Mutating a minibinder against the Thoeris protein ThsB

A tyrosine, the last of three in a row on one helix, stood out on the target, a bacterial Thoeris protein ThsB TIR-like domain-containing protein. In the starting model, an 85-residue minibinder gathered side chains from both its sheet and its second helix around this ring.

Target sequence: MAKKKVCVSFDYEHDKHYYYLLAAWNNNPNINFGINDCTPSEIQSESVSKIKQVLSTKIGQANYMVAIIGEHSTDTHPDSGEIDYNNWQSYEIAKNHEKKNGLVVVKLDSSYSAPDECYNIGTKWVTGFSLDAIENALKELVN

Starting binder sequence: NIKINVNLEGNSATLEVEVEEDDKDFTLTIEKGKEKDPKTGEDKYVIRFIEDGEEYIATISKEDAEDIIQYPEAIAKAALKMLKR

In silico complex, binder last:
């Protein structure tokens, strides 16, 4: 069976190191998932419209999303009015649902708030960063 | 340019990954922490990422730490991708 494509959403400034850990995990031959980040490879665009286009394409190419929810994942972005969401992570989670992809939310601490977009859409929740828990949550979405 | 140093001593595992791109650096160390994994009772590990002088910390299980240190090149590649942002 071909590997399932997983897009990782995270707060670039505070939580990107969790993406690094998932990238290492992706090289384990026993893992049946292919891990990519959702963010653009080039961060030079200042256009909200262009960023949305890139994100929509990347998310549409995936089957699932893993959203890393840290202390700052609900911070309001300066461009939130143009994004039409609180921040880019909220946009990514909403777009993932629009594309009918499954969602795993990893709350790094039980005290952290998750974006509103995570709720009432069939999300699998994980508290604390655990590769085993994330894999099991992804497997539940497949079945 | 990617330089990877792995040092395993005593009850500690130290993985040092250095990525150099446009005078930017990334290093990673893994050390046994003071917390216990409530599921297994084993010591958890503290991962410290130093990226352009900024510190990023994660605490993970022993099993996850052991898995991660097997793939230092993948960590280096992911960090290089992020340094371009």
């Amino acid at each position: 069976m071909a590997k399932k494509k997983v897009c990782v959403s995270f707060d670039y400034e505070h939580d990107k190191h969790y993406y690094y850990l998932l990238a290492a995990w992706n090289n384990n031959p026993n893992i049946n998932f292919g891990i990519n980040d959702c963010t653009p490879s080039e961060i030079q665009s200042e256009s909200v419209s262009k960023i949305k286009q890139v994100l929509s394409t990347k998310i549409g190419q995936a089957n699932y999303m893993v959203a890393i929810i840290g202390e700052h994942s609900t911070d309001t972005h300066p461009d939130s009015g143009e994004i039409d969401y609180n921040n880019w992570q909220s946009y990514e989670i909403a777009k993932n649902h629009e594309k009918k992809n499954g969602l795993v939310v990893v709350k790094l601490d039980s005290s952290y708030s998750a974006p509103d977009e995570c709720y009432n859409i069939g999300t699998k929740w994980v508290t604390g960063f655990s590769l085993d828990a994330i894999e099991n949550a992804l497997k539940e979405l497949v079945n | 340019n990617i330089k990877i140093n792995v040092n395993l001593e005593g009850n500690s595992a130290t993985l040092e990954v250095e990525v150099e791109e446009d005078d930017k650096d990334f290093t990673l160390t893994i050390e046994k922490g003071k917390e216990k994994d409530p599921k297994t009772g084993e010591d958890k590990y503290v991962i410290r990422f130093i990226e352009d002088g900024e510190e990023y910390i994660a605490t993970i299980s022993k099993e996850d730490a052991e898995d991660i240190i097997q793939y230092p090149e993948a960590i280096a590649k992911a960090a290089l991708k992020m340094l371009k942002r």

Nothing was measured at the bench: every structure and every effect described here came from computation. Mutations always refer to the binder. Each trial was made on, and compared with, the best design so far, called the parent sequence, which changed only where mutations are said to have been carried forward.

Trial 1. Introducing A58I gave a predicted improvement in binding. On the binder's fifth strand, alanine had touched only target Y18, whereas isoleucine also reached target H17 and L21. The larger nonpolar side chain probably filled this patch better, enough to offset a lost backbone hydrogen bond from binder I57 to target H17. A58I was carried forward.

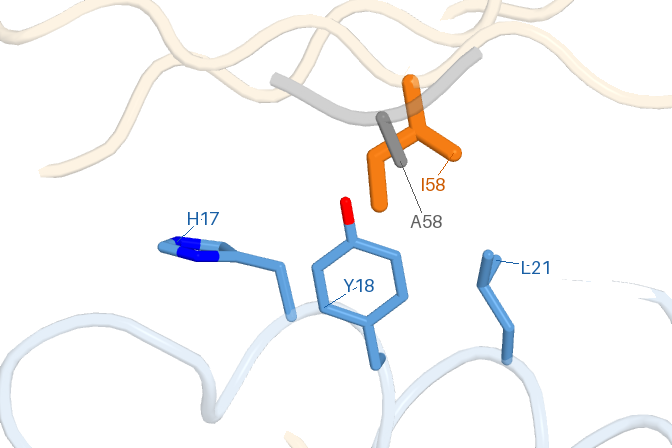
A58I beside target H17, Y18 and L21, with the old side chain in gray, the new one in orange and target residues in blue. Dashes in these pictures mark polar contacts in a single prediction; the text follows the consensus of the predictions, so the two can differ.

Trial 2. The binder with Y56E, E63S and Y71N was expected to bind more avidly than the parent sequence. On the fifth strand, Y56 had rested against target H17, while glutamate hydrogen-bonded to both H17 and Y18. In the first helix, E63 had lacked a steady partner, while serine bonded to target D132, an acid that glutamate would tend to repel. In the loop between the helices, Y71 had lain across target A24, N27 and N28, bonding to the N27 backbone; asparagine bonded to the A24 backbone instead. The individual contributions could not be separated, and all three were carried forward.

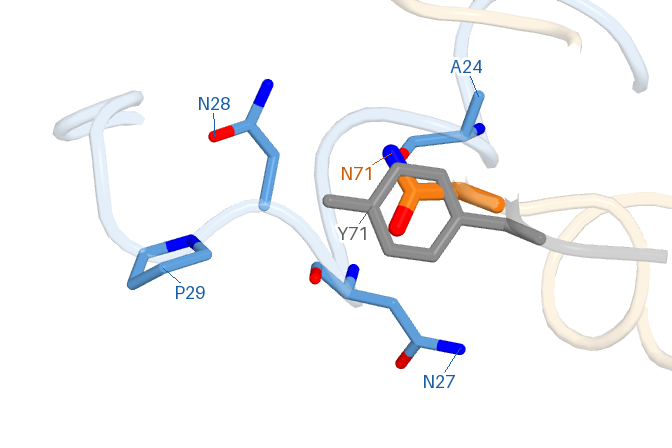
Y71N with target A24, N27, N28 and P29.

Trial 3. With A79Y, the complex was predicted to form less readily. Both side chains at this position in the second helix packed against target Y20, so the ring gained no new partner, and binder E56 lost its hydrogen bonds to target H17 and Y18. The extra bulk may have shifted how the binder sat.

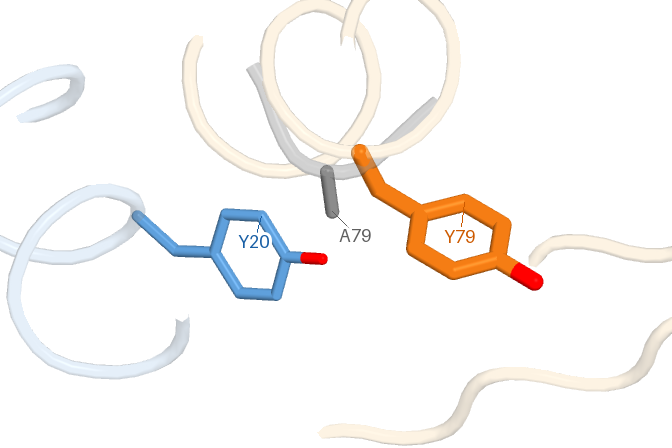
A79Y next to target Y20.

Trial 4. Introducing F26Y and I68V brought a steep decline in predicted binding. On the third strand, F26 had packed against target Y20, but tyrosine found no stable contact. In the first helix, I68 had spanned target L21 and L131; the shorter valine kept L21 and touched A24 but lost L131. The hydrogen bonds from binder E56 also disappeared. Either an added hydroxyl or a missing carbon could have upset the nonpolar packing.

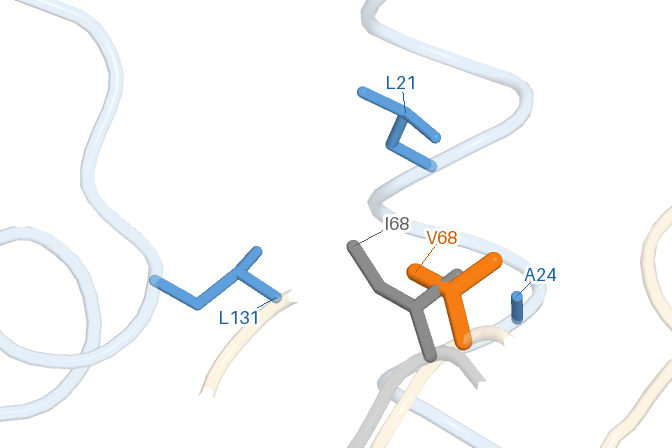
I68V among target L21, A24 and L131.

Trial 5. The binder with N71I was expected to bind far less avidly than the parent sequence. Isoleucine still touched target A24, but lost asparagine's hydrogen bond to that residue's backbone and its contact with target N27. Binder E56 lost its hydrogen bonds as well. As the only mutation, it suggested that this loop position benefited from a side chain able to bond to the target's backbone, as both asparagine and the original tyrosine had done.

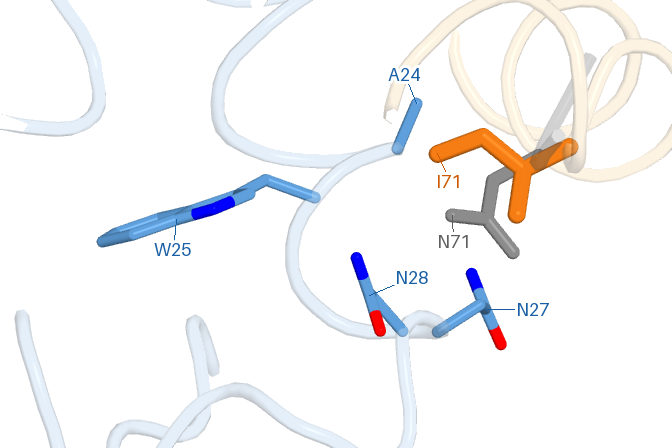
N71I with target A24, W25, N27 and N28.

Trial 6. With F49A, D64S and A74V, the complex was predicted to form far less readily. In the parent sequence, F49 on the fourth strand had covered target H17 and L21, D64 in the first helix had hydrogen-bonded to the backbone of target L131 and D132, and A74 in the second helix had touched target N27. The variant could not be placed reliably on the target, so there were no new contacts to explain the loss.

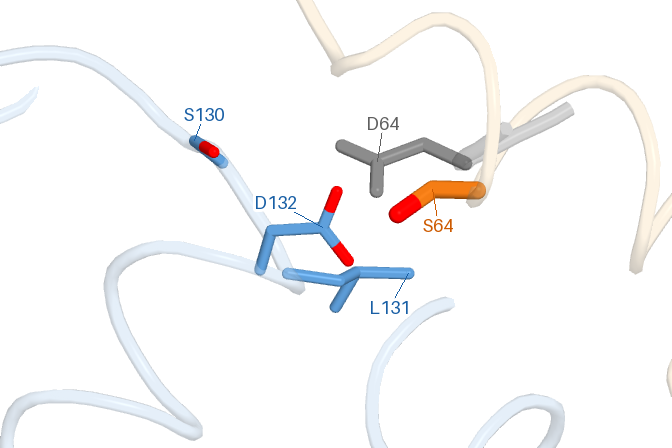
D64S near target S130, L131 and D132.

Trial 7. Introducing F26W, I58S and D64H produced a large drop in predicted binding. The mutations enlarged the ring that had met target Y20, put a small polar group where isoleucine had met target Y18, and removed the carboxylate beside the backbone of target L131 and D132. Any of these might have been costly, but no trustworthy binding arrangement emerged to tell them apart.

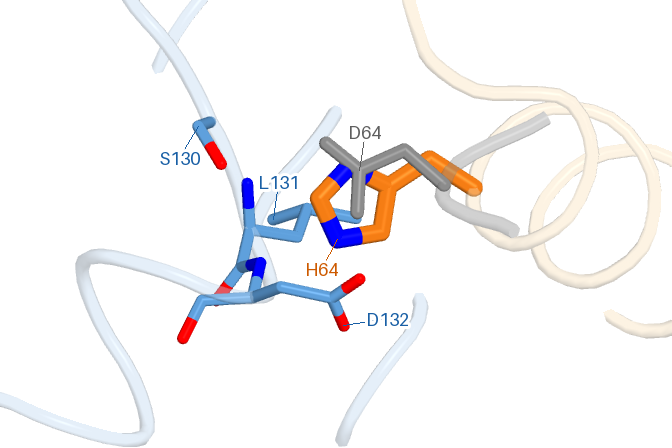
D64H, with the variant laid onto the earlier design's pose, near target S130, L131 and D132.

Trial 8. The binder with F49N and M82V was expected to bind much less avidly than the parent sequence. Asparagine at 49 kept target H17 but lost L21. In the second helix, M82 had reached among target F10, Y12, Y19, Y20 and D37; valine retained the tyrosines and touched K16, but lost F10 and D37. A short, branched side chain may have suited this aromatic pocket less than flexible methionine, although the accompanying mutation and the loss of binder E56's hydrogen bonds left the cause open.

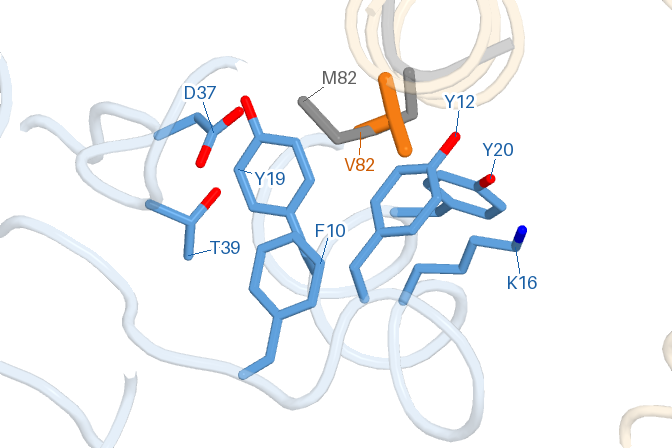
M82V with target F10, Y12, K16, Y19, Y20, D37 and T39.

Trial 9. With D64N and I75W, the complex was predicted to form much less readily, and its geometry was too uncertain to read. Asparagine removed a charge close to target D132, but may have been a weaker partner for the neighboring backbone. Tryptophan may have crowded the spot in the second helix where I75 had fitted against target Y20 and A24. Neither explanation was tested alone.

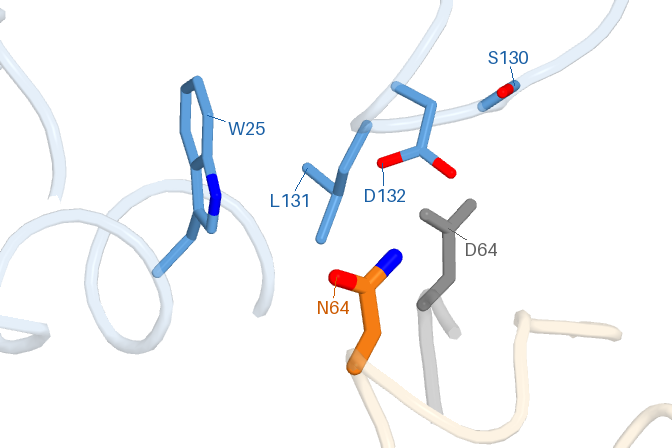
D64N near target W25, S130, L131 and D132.

Trial 10. Introducing I58A and N71Y, both returns to the starting residues, led to a decline in predicted binding. Alanine only grazed target Y18, where isoleucine had packed. Tyrosine regained target N28 and its bond to the N27 backbone, giving up the bond to A24. Hydrogen bonds from binder E56 to target H17 and from binder S63 to target D132 were also lost. The result agreed with trial 1 on position 58 but did not isolate position 71.

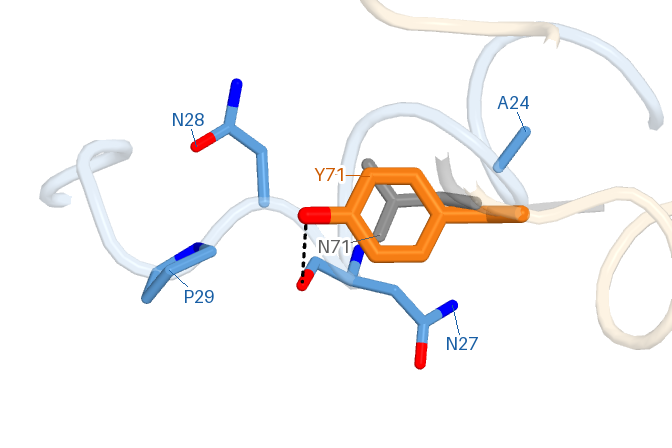
N71Y with target A24, N27, N28 and P29.

Trial 11. The binder with D67F and I75M was expected to bind less avidly than the parent sequence. In the first helix, D67 had sat near the like charge of target D132, whereas phenylalanine spread over target A24, W25, N28, I31 and L131. Methionine at 75 kept target Y20 and traded A24 for L21. Meanwhile, binder S63 and N71 lost their hydrogen bonds to target D132 and A24, so the added packing may have come at the expense of polar contacts.

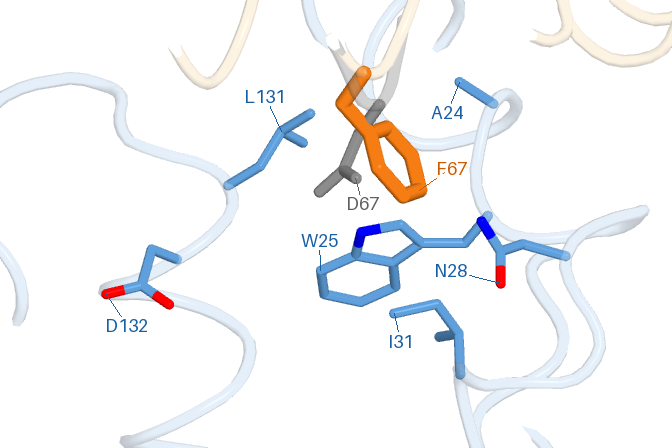
D67F with target A24, W25, N28, I31, L131 and D132.

Trial 12. With F49Q, N71I and M82Y, the complex was predicted to form far less readily. Glutamine bonded to the backbone of target H17 but lost L21, and isoleucine again lacked the bond to target A24. Tyrosine at 82 kept the aromatic neighbors and extended to target P40, S41 and E42, but lost the backbone bond to Y12. Since N71I alone had caused a large predicted loss, little could be concluded about the other two.

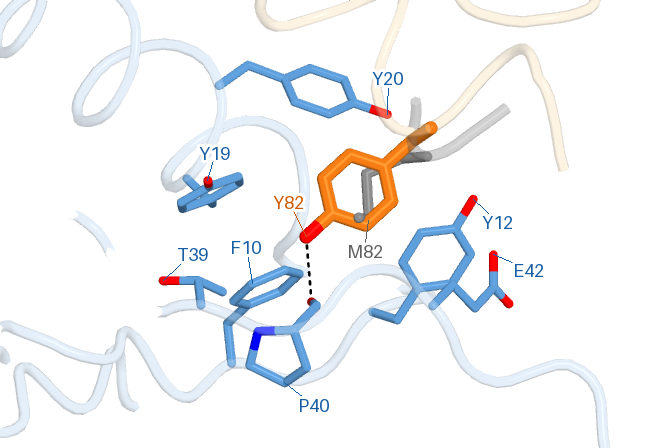
M82Y with target F10, Y12, Y19, Y20, T39, P40 and E42.

Trial 13. Introducing F49S gave essentially no shift in predicted binding. Serine lost phenylalanine's contact with target L21, but stayed against H17 and hydrogen-bonded to it, while binder E56 lost its own bond to that histidine. The new bond may have compensated for the lost packing. A ring at 49 therefore appeared dispensable, and its absence alone was unlikely to explain trials 6, 8 and 12. The parent sequence kept F49.

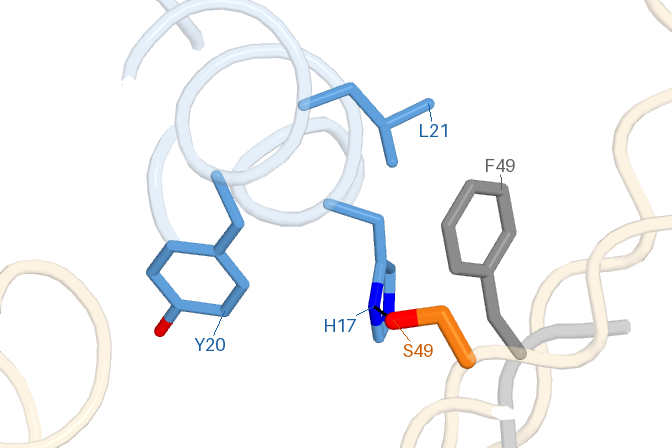
F49S beside target H17, Y20 and L21.

Trial 14. The binder with E56R and M82N was expected to bind less avidly than the parent sequence. Arginine lay against target H17 without glutamate's hydrogen bonds to H17 and Y18. Asparagine at 82 bonded to target Y12 and Y20 but no longer reached F10, Y19 or D37. Either the lost bonds at 56 or the reduced filling of the pocket could have been responsible.

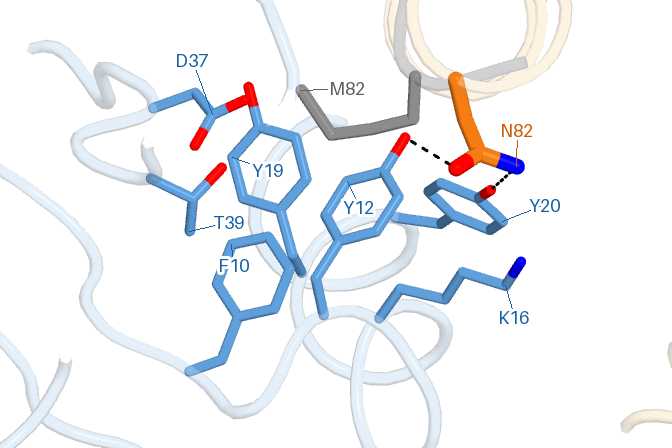
M82N with target F10, Y12, K16, Y19, Y20, D37 and T39.

Trial 15. With F49H, A74V and M82R, the complex was predicted to form much less readily. The mutations put a polar ring where F49 had met target H17 and L21, added bulk beside target N27, and brought a charge to methionine's aromatic pocket. The model settled on no dependable placement, leaving the cause unresolved. A74V had also been present in trial 6, but was never tried alone.

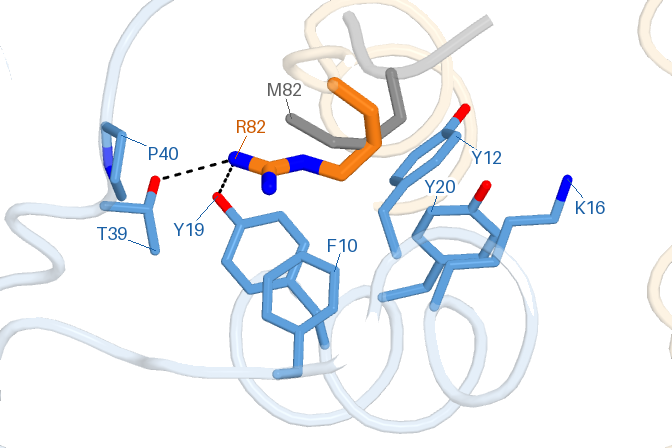
M82R with target F10, Y12, K16, Y19, Y20, T39 and P40.

Trial 16. Introducing S63N, N71L and M82H caused a sharp decline in predicted binding. Asparagine at 63 preserved the hydrogen bond to target D132. Leucine at 71 touched target W25, N27 and N28 but lost the bond to A24, and histidine at 82 bonded to target D37 but lost F10. Binder E56 again lost its hydrogen bonds. The resemblance to trial 5 made the nonpolar residue at 71 a plausible contributor.

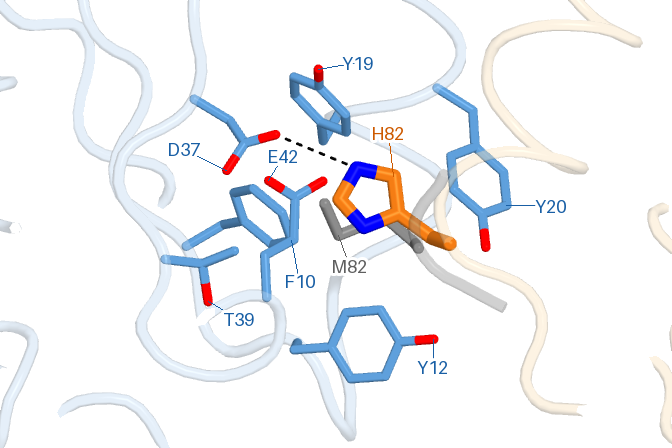
M82H with target F10, Y12, Y19, Y20, D37, T39 and E42.

Trial 17. The binder with E51R, E56D and I60T was expected to bind far less avidly than the parent sequence. On the fourth strand, E51 had formed a salt bridge with target K16; arginine put a positive charge beside that lysine instead. The shorter aspartate at 56 kept the bond to target H17 but lost Y18. Neither residue at 60 made steady contact with the target. Charge reversal was a likely factor, though it was not isolated.

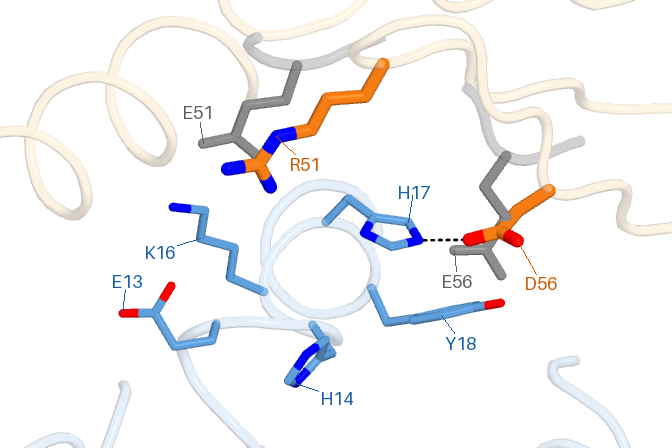
E51R and E56D with target E13, H14, K16, H17 and Y18.

Trial 18. With E51D and D67T, the complex was predicted to form more readily. Aspartate at 51 preserved the salt bridge with target K16. Threonine at 67 removed a negative charge near target D132 and packed against L131, without the loss of hydrogen bonds seen in trial 11. Relief of repulsion and modest packing offered a plausible explanation, although the gain belonged to the pair. Both were carried forward.

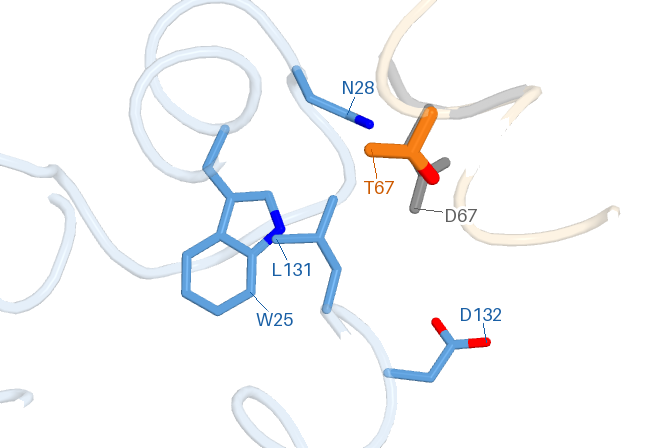
D67T with target W25, N28, L131 and D132.

The best design came from trial 18 and carried E51D, Y56E, A58I, E63S, D67T and Y71N. Its interface was modelled with confidence, and its predicted binding was far better than that of the starting design.

Final binder sequence: NIKINVNLEGNSATLEVEVEEDDKDFTLTIEKGKEKDPKTGEDKYVIRFIDDGEEEIITISKSDAETIIQNPEAIAKAALKMLKR

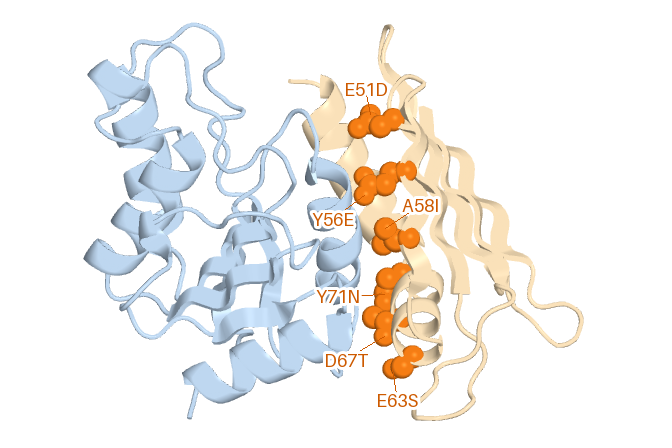
The whole final complex, with the target in pale blue, the binder in pale orange and side chains that differ from the start as orange spheres.

The predictions favored a closely fitted nonpolar center. Binder F26, I75, A78 and A79 surrounded target Y20, binder I47 and I68 met target L21, and the long, flexible M82 reached among target F10, Y12, Y19 and Y20. Isoleucine was preferred to alanine at binder position 58, against target Y18, while position 49 accepted phenylalanine or serine.

Around that center, the predictions favored specific polar partners on the binder: an acid at 51 for target K16, glutamate at 56 for target H17 and Y18, serine at 63 for target D132, and asparagine at 71 for the backbone of target A24. Aspartate at 64 bonded to the backbone of target L131 and D132 despite the nearby like charge, and a small, neutral threonine at 67 packed against L131. Binder K81 paired with target D37 but was never varied.

The clearest things to avoid, each tested alone, were tyrosine at 79 and isoleucine at 71. The predictions also disfavored a positive charge facing target K16 and every replacement tried for binder F26, D64, I75 or M82, though that evidence came only from combined mutations.